Interviewer: What is the target?

Designer: A CENP-V/GFA domain-containing protein from Alphaproteobacteria. The site combines an aromatic-rich helix with neighbouring strands and loops.

Interviewer: The target sequence is MSSHSGGVTPPGRQEISCACGATRFVCTGKPIMVTECYCDSCRKAGGILAALPCAEPVLEASSGTLFVLHRKDRIVPVSGTEHLRELRLTPASSTRRVVAICCNSPMFLDFSHGHRFSAYAERFPADQRPVVEERTMLADMPQGFRPPSDARNSRQWSANFMGRLFWAWARMGFRTPENDWVKAPLT

The starting 67-residue minibinder is DEEADELMEEFLQELAGNNSEDFVEYLKRIIKRLKKKLKSEDDFKALQFALLMIKFLIMVKKELKDQ

The two are predicted to dock like this:
Amino acid sequence: MSSHSGGVTPPGRQEISCACGATRFVCTGKPIMVTECYCDSCRKAGGILAALPCAEPVLEASSGTLFVLHRKDRIVPVSGTEHLRELRLTPASSTRRVVAICCNSPMFLDFSHGHRFSAYAERFPADQRPVVEERTMLADMPQGFRPPSDARNSRQWSANFMGRLFWAWARMGFRTPENDWVKAPLT
Amino acid sequence: DEEADELMEEFLQELAGNNSEDFVEYLKRIIKRLKKKLKSEDDFKALQFALLMIKFLIMVKKELKDQ
């Protein structure tokens, strides 16, 4: 009945999609945290991902990458997993960026030994766009870079961030779920 | 990055008992802090939690290095 909130999805359920809509996931529950990462790897990966045909950039003007962190057991596919491919910055890396190749949309970052997915903020509807809570890995930025003061700014990972990650893991019974959605490497 | 790795290595060295305090006494301190914070008297539960905290920190170090 309330038209004042418009199409705002209730807290606890959000659908994310690739740019063309074919690859979709549902996230449930409150995110662990919304972070903007400045590490060398995310900046390099952002450049690679932006060079894919028709891809939308994931790097902010500041060179940060905005992520919404969710427990691995709280993000599930709805459709389009056949489009998923993985990008690893080195062949041996345990970290991958999962891309929906139907439109070359980066979906999420996955560290295989972790319990969270880091979903790219661009995958969320514009009226549900997350607001940054913490900027991470600012030690990797050149001297003189001045991040905005609207969020906590950390040289690496703060105790707050590590604490939220640990408690999320505890709440999922210290499980580290596996998935088999990704079909092949990104070519 | 180097700062996080150095801190993590110092933490792991203390766990191995290579400094002035052995591993058992370090664990006792962590368990005592956890029991107070969790408001629990179960030593076995506190020990399990401390070991999971240690495992978590090791995984954090791996993720930071692997990025």
């Amino acid at each position: 009945m309330s038209s004042h909130s418009g199409g705002v999805t209730p807290p606890g359920r959000q659908e994310i999609s690739c740019a063309c809509g074919a690859t979709r996931f549902v996230c449930t529950g409150k995110p662990i945290m919304v972070t903007e990462c400045y590490c060398d790897s995310c900046r390099k990966a952002g450049g690679i991902l932006a060079a894919l045909p028709c891809a939308e950039p994931v790097l902010e003007a500041s060179s940060g990458t905005l992520f919404v962190l969710h427990r691995k057991d709280r993000i599930v596919p709805v459709s389009g997993t056949e489009h998923l491919r993985e990008l690893r910055l080195t062949p041996a890396s345990s970290t991958r960026r999962v891309v929906a190749i139907c439109c070359n949309s980066p979906m999420f970052l996955d560290f295989s030994h972790g319990h969270r997915f880091s979903a790219y903020a661009e995958r969320f509807p514009a009226d549900q766009r997350p607001v940054v809570e913490e900027r991470t890995m600012l030690a990797d930025m050149p001297q003189g870079f001045r991040p905005p003061s609207d969020a906590r700014n950390s040289r690496q990972w703060s105790a707050n961030f590590m604490g939220r990650l640990f408690w999320a893991w505890a709440r999922m019974g210290f499980r580290t779920p596996e998935n088999d959605w990704v079909k092949a490497p990104l070519t | 990055d180097e700062e996080a790795d150095e801190l993590m290595e110092e933490f792991l060295q203390e766990l191995a008992g290579n400094n002035s305090e052995d591993f058992v006494e370090y664990l006792k301190r962590i368990i005592k802090r956890l029991k107070k914070k969790l408001k629990s008297e179960d030593d076995f539960k506190a020990l399990q939690f401390a070991l999971l905290m240690i495992k978590f920190l090791i995984m954090v170090k791996k993720e930071l290095k692997d990025q």

Designer: All structures and binding changes here are computed, not measured.

Interviewer: Take binder Glu2 to Asp, Phe56 to Met and Gln67 to Asp. A colleague expects poorer binding. Is that so?

Designer: Yes, predicted binding is far weaker, with no reliable pose. Phe56, on the binder's third helix, had rested against target Met162, Leu165, Phe166 and Trp169, and terminal Gln67 against target Cys39. Glu2 had no steady contact. Losing the ring may matter, but the edits cannot be separated.

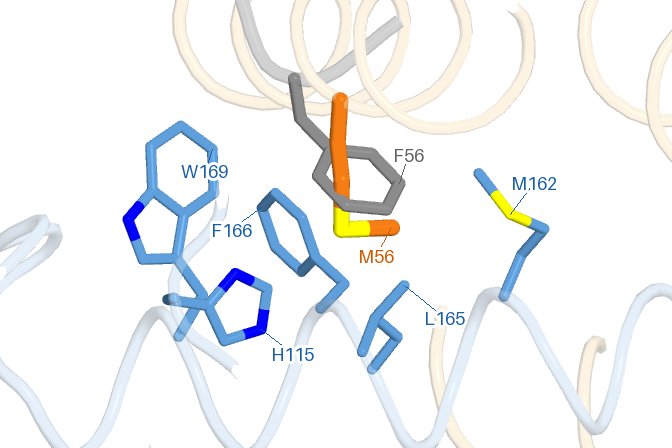
Phe56 to Met near target Met162, Leu165, Phe166 and Trp169, with the old side chain gray, the new one orange and target residues blue. Dashes in these pictures mark polar contacts in a single prediction; the description keeps to bonds found in a majority of the models.

Interviewer: Would binder Met53 to Ile make the complex more or less stable?

Designer: About equally stable, as modelled. Either hydrophobic side chain reaches target Phe166 from the third helix. The pose shifts, bringing binder Val60 against target Met162, but the starting design remains the current lead.

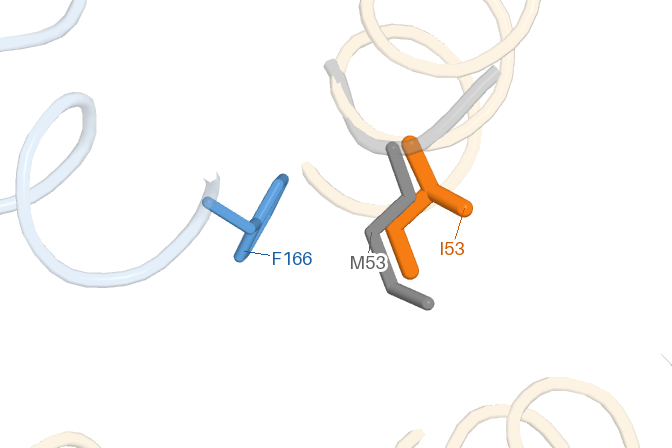
Met53 to Ile beside target Phe166.

Interviewer: What does binder Phe49 to Tyr do to binding?

Designer: Essentially nothing, by prediction. Phenylalanine touches target Phe166, while tyrosine finds no steady partner, so that contact seems dispensable.

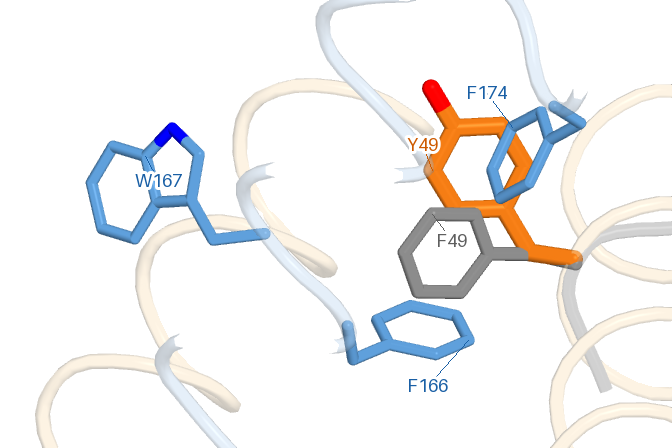
Phe49 to Tyr near target Phe166, Trp167 and Phe174.

Interviewer: Does a variant with binder Leu52 to Gly, Leu64 to Lys and Asp66 to Glu bind more poorly, as my colleague thinks?

Designer: No, it is predicted to bind more strongly and becomes the current lead. Gly52 gives up leucine's packing against target Trp169. Lys64 keeps contact with target Trp157 and adds a hydrogen bond to Gln156. Glu66 retains hydrogen bonds to target Ser93 and Thr95 and reaches Phe111. In the shifted pose, binder Lys55 hydrogen-bonds to target Thr176 and the Phe174 backbone. The third helix may sit better, though no single edit can take credit.

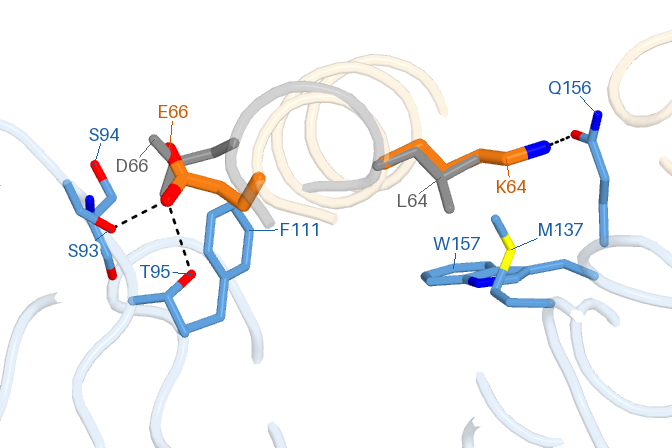
Asp66 to Glu and Leu64 to Lys near target Ser93, Thr95, Phe111, Gln156 and Trp157.

Interviewer: Would binder Leu15 to Tyr, Phe56 to Tyr and Glu63 to Arg raise or lower stability?

Designer: Predicted stability drops sharply, and no dependable pose emerges. Loop residue Leu15 had touched target Met162. Tyr56 would bring a hydroxyl into a hydrophobic patch, and Arg63 would put positive charge where glutamate paired with target Arg116. Any of these could contribute.

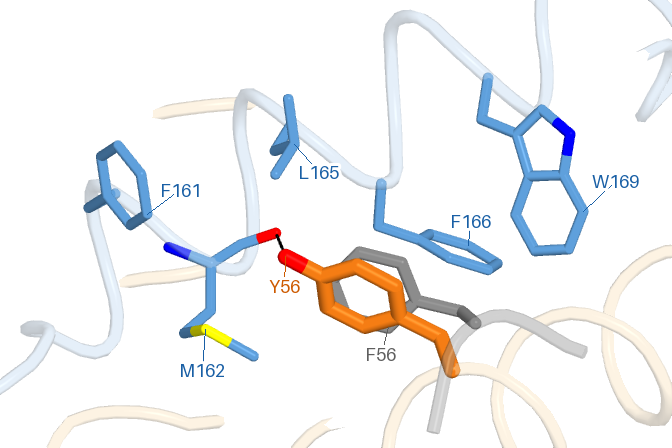
Phe56 to Tyr near target Met162, Leu165, Phe166 and Trp169.

Interviewer: What follows from binder Gln67 to Asn?

Designer: Computed binding barely changes. The shorter amide loses target Trp157 but keeps Cys39 and a backbone hydrogen bond to Ser41, while binder Phe23 gains contact with target Phe166. Gln67 stays.

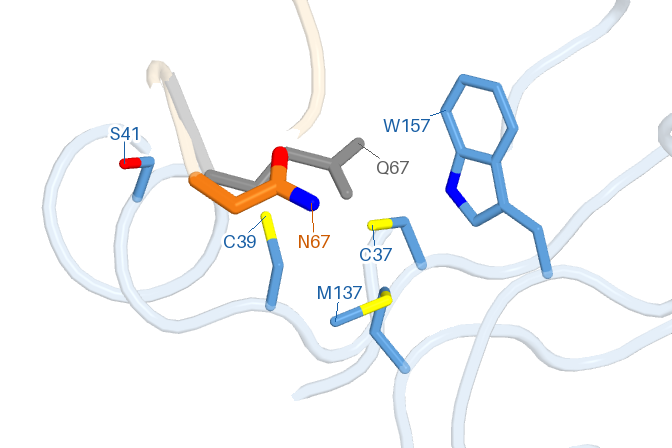
Gln67 to Asn near target Cys39, Ser41 and Trp157.

Interviewer: My colleague expects weaker binding from binder Phe49 to Leu, Met53 to Ile and Val60 to Leu. Do you agree?

Designer: No, predicted binding strengthens, making this the current lead. Leu49 only grazes the target, Ile53 holds target Phe166, and Leu60 keeps Met162 but leaves Trp157. Binder Asp5 gains polar contacts with target Trp167 and Arg171, and the binder's Leu12 backbone bonds to target Asn160. Ile53 alone was neutral earlier, so the other edits or the combination probably matter.

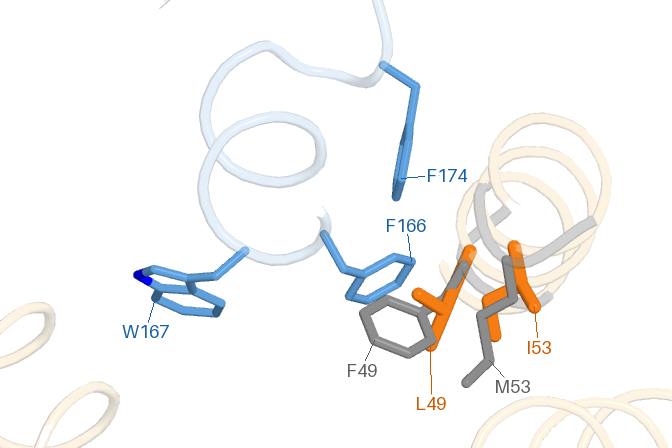
Phe49 to Leu and Met53 to Ile near target Phe166, Trp167 and Phe174.

Interviewer: Is the complex more or less stable with binder Met8 to Val?

Designer: Much less stable, the model predicts. Methionine reaches from the first helix to target Trp167, whereas valine makes no steady contact. The pose moves, and those Asp5 and Leu12 bonds disappear. Valine is probably too short, and it also suits helices less well.

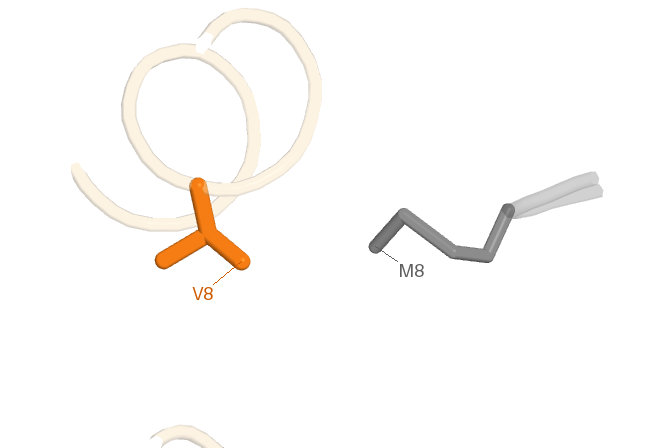
Met8 to Val, with the old binder laid onto the new pose.

Interviewer: How does binder Leu15 to Val affect binding?

Designer: Predicted binding weakens. Leucine skims target Ala159 and Asn160. Valine settles against Ala159, but the Asp5 and Leu12 bonds are again lost. Branching near the backbone may reshape the loop unfavorably.

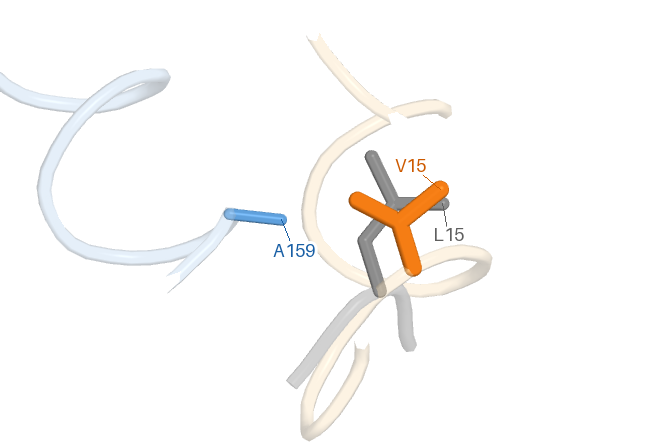
Leu15 to Val beside target Ala159.

Interviewer: And binder Gln67 to Asn in the current lead: poorer, as my colleague suspects?

Designer: No, predicted binding is comparable. Asparagine drops target Met137 but retains Cys39 and a backbone bond to Ser41. The extra reach seems unimportant, and Gln67 stays.

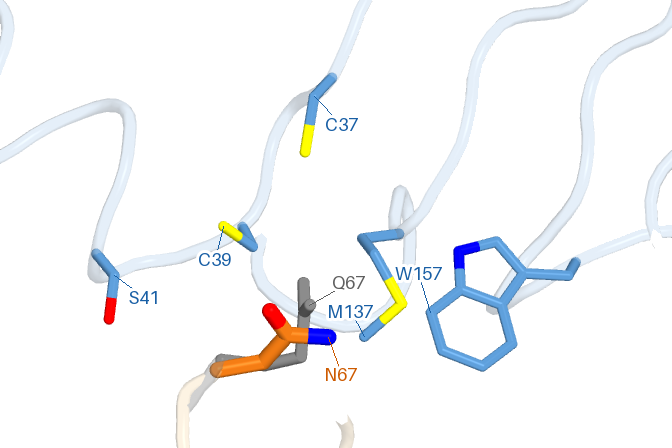
Gln67 to Asn near target Cys39, Ser41 and Met137.

Interviewer: Would binder Ala16 to Pro give a more or less stable complex?

Designer: More stable in the prediction, so it becomes the current lead. Both residues scarcely touch the target. However, binder Leu7 and Phe11 now meet target Trp167, and Phe11 also covers Gly163. Proline may stiffen the loop and position the first helix. The Asp5 and Leu12 bonds vanish here too, so they appear inessential.

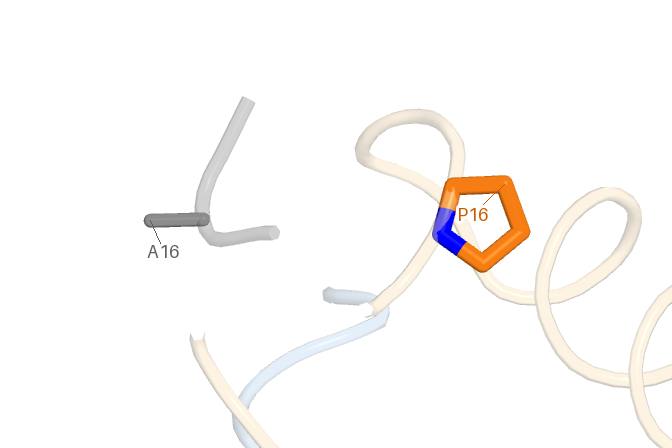
Ala16 to Pro, with the old binder laid onto the new pose.

Interviewer: What is the consequence of binder Glu63 to Met?

Designer: Stronger predicted binding, and this variant is now the current lead. Methionine sacrifices the salt bridge to target Arg116 but still lies against Phe111 and Trp157. Binder Lys64 and Gln67 also gain contact with that tryptophan. Burying a charge beside these rings probably costs more than the salt bridge repays.

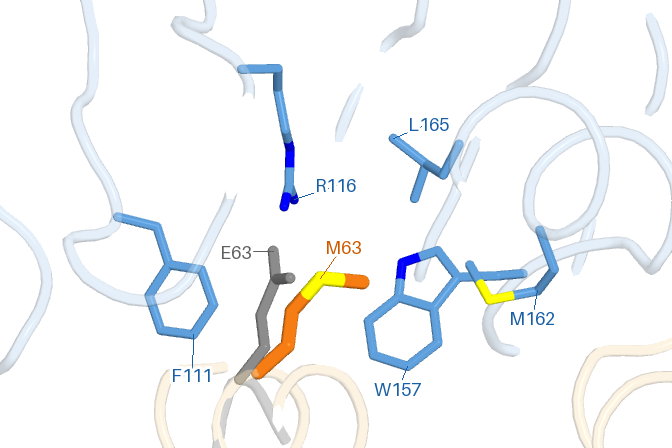
Glu63 to Met near target Phe111, Arg116 and Trp157.

Interviewer: Is my colleague justified in thinking binder Glu21 to Ile binds more poorly?

Designer: Yes, far more poorly, as computed. Glutamate, on the second helix, only brushes target Gln156, and isoleucine has no steady contact. So small a change in contacts does not explain the drop.

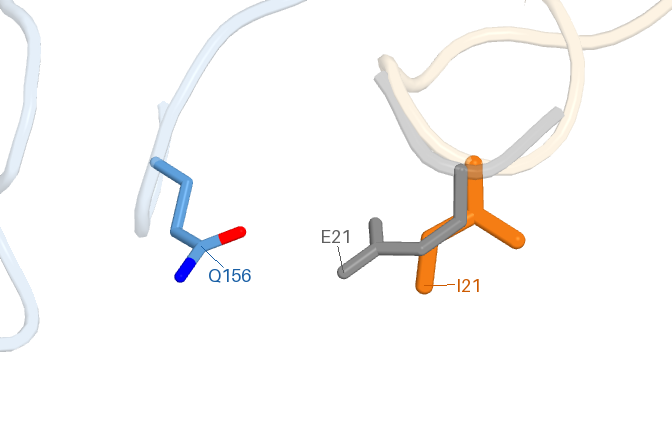
Glu21 to Ile near target Gln156.

Interviewer: Would stability rise or fall with binder Ile58 to Arg?

Designer: Neither, by prediction. This third-helix position has no steady target contact with either side chain, which may be why it tolerates charge. Ile58 stays.

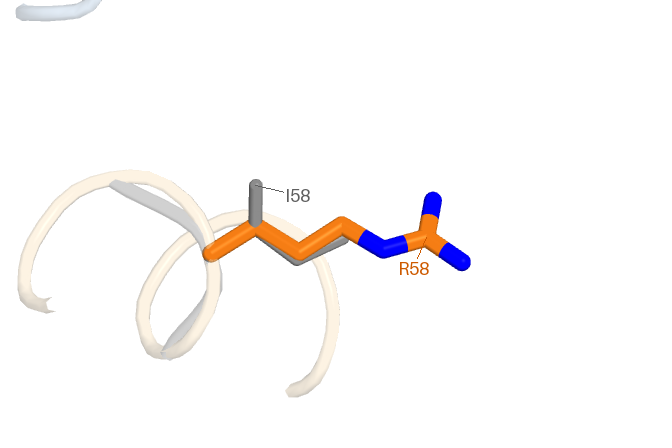
Ile58 to Arg on the binder.

Interviewer: What do binder Leu15 to Ile, Phe56 to Leu and Leu60 to Met do together?

Designer: They greatly weaken predicted binding. Leu56 keeps target Phe166 and Trp169 but loses Met162 and Leu165, and Met60 loses Trp157. Ile15 settles on target Ala159 and Gly163, while binder Leu7 leaves target Trp167. Leucine may underfill the space phenylalanine occupied, though the other edits could share the blame.

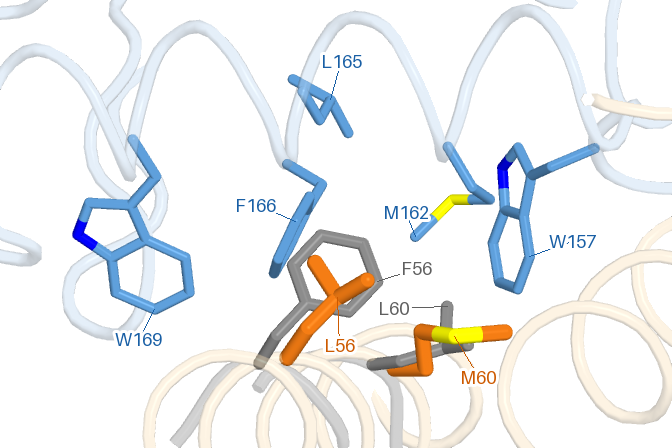
Phe56 to Leu and Leu60 to Met near target Trp157, Met162, Leu165, Phe166 and Trp169.

Interviewer: Does binder Glu6 to Ser weaken binding, as my colleague believes?

Designer: No, modelled binding is similar. Neither side chain at this first-helix position steadily touches the target, and Glu6 stays.

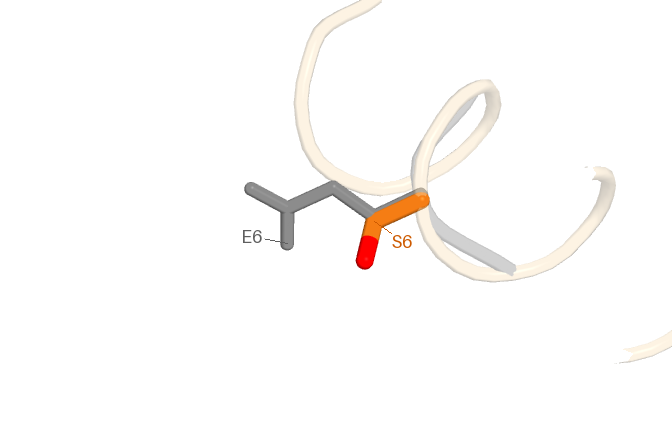
Glu6 to Ser on the binder.

Interviewer: Which design is best overall?

Designer: The one completed by Glu63 to Met, which also carries Pro16, Leu49, Gly52, Ile53, Leu60, Lys64 and Glu66. It is predicted to bind far better than the start, with a confidently modelled interface.

Its sequence is DEEADELMEEFLQELPGNNSEDFVEYLKRIIKRLKKKLKSEDDFKALQLALGIIKFLIMLKKMKKEQ

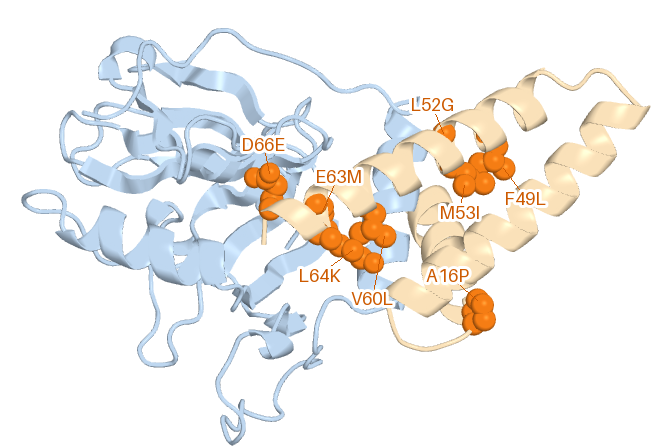
The final complex, with the target pale blue, the binder pale orange and side chains that differ from the start as orange spheres.

Interviewer: What does this target want from a binder?

Designer: The predictions favor broad hydrophobic coverage. Binder Leu7, Met8 and Phe11 meet target Trp167, with long Met8 preferred over valine. Binder Phe23, Leu27, Ile53 and Phe56 surround target Phe166, while binder Leu60 and uncharged Met63 lie against target Trp157. At the edges, polar binder Lys55, Glu66 and Gln67 supply hydrogen bonds, and proline suits the binder's loop at position 16.

They argue against valine at binder positions 8 and 15, isoleucine at 21, and charge at 63. Phe56 is safest kept, since every variant replacing it fares much worse, though always alongside other edits.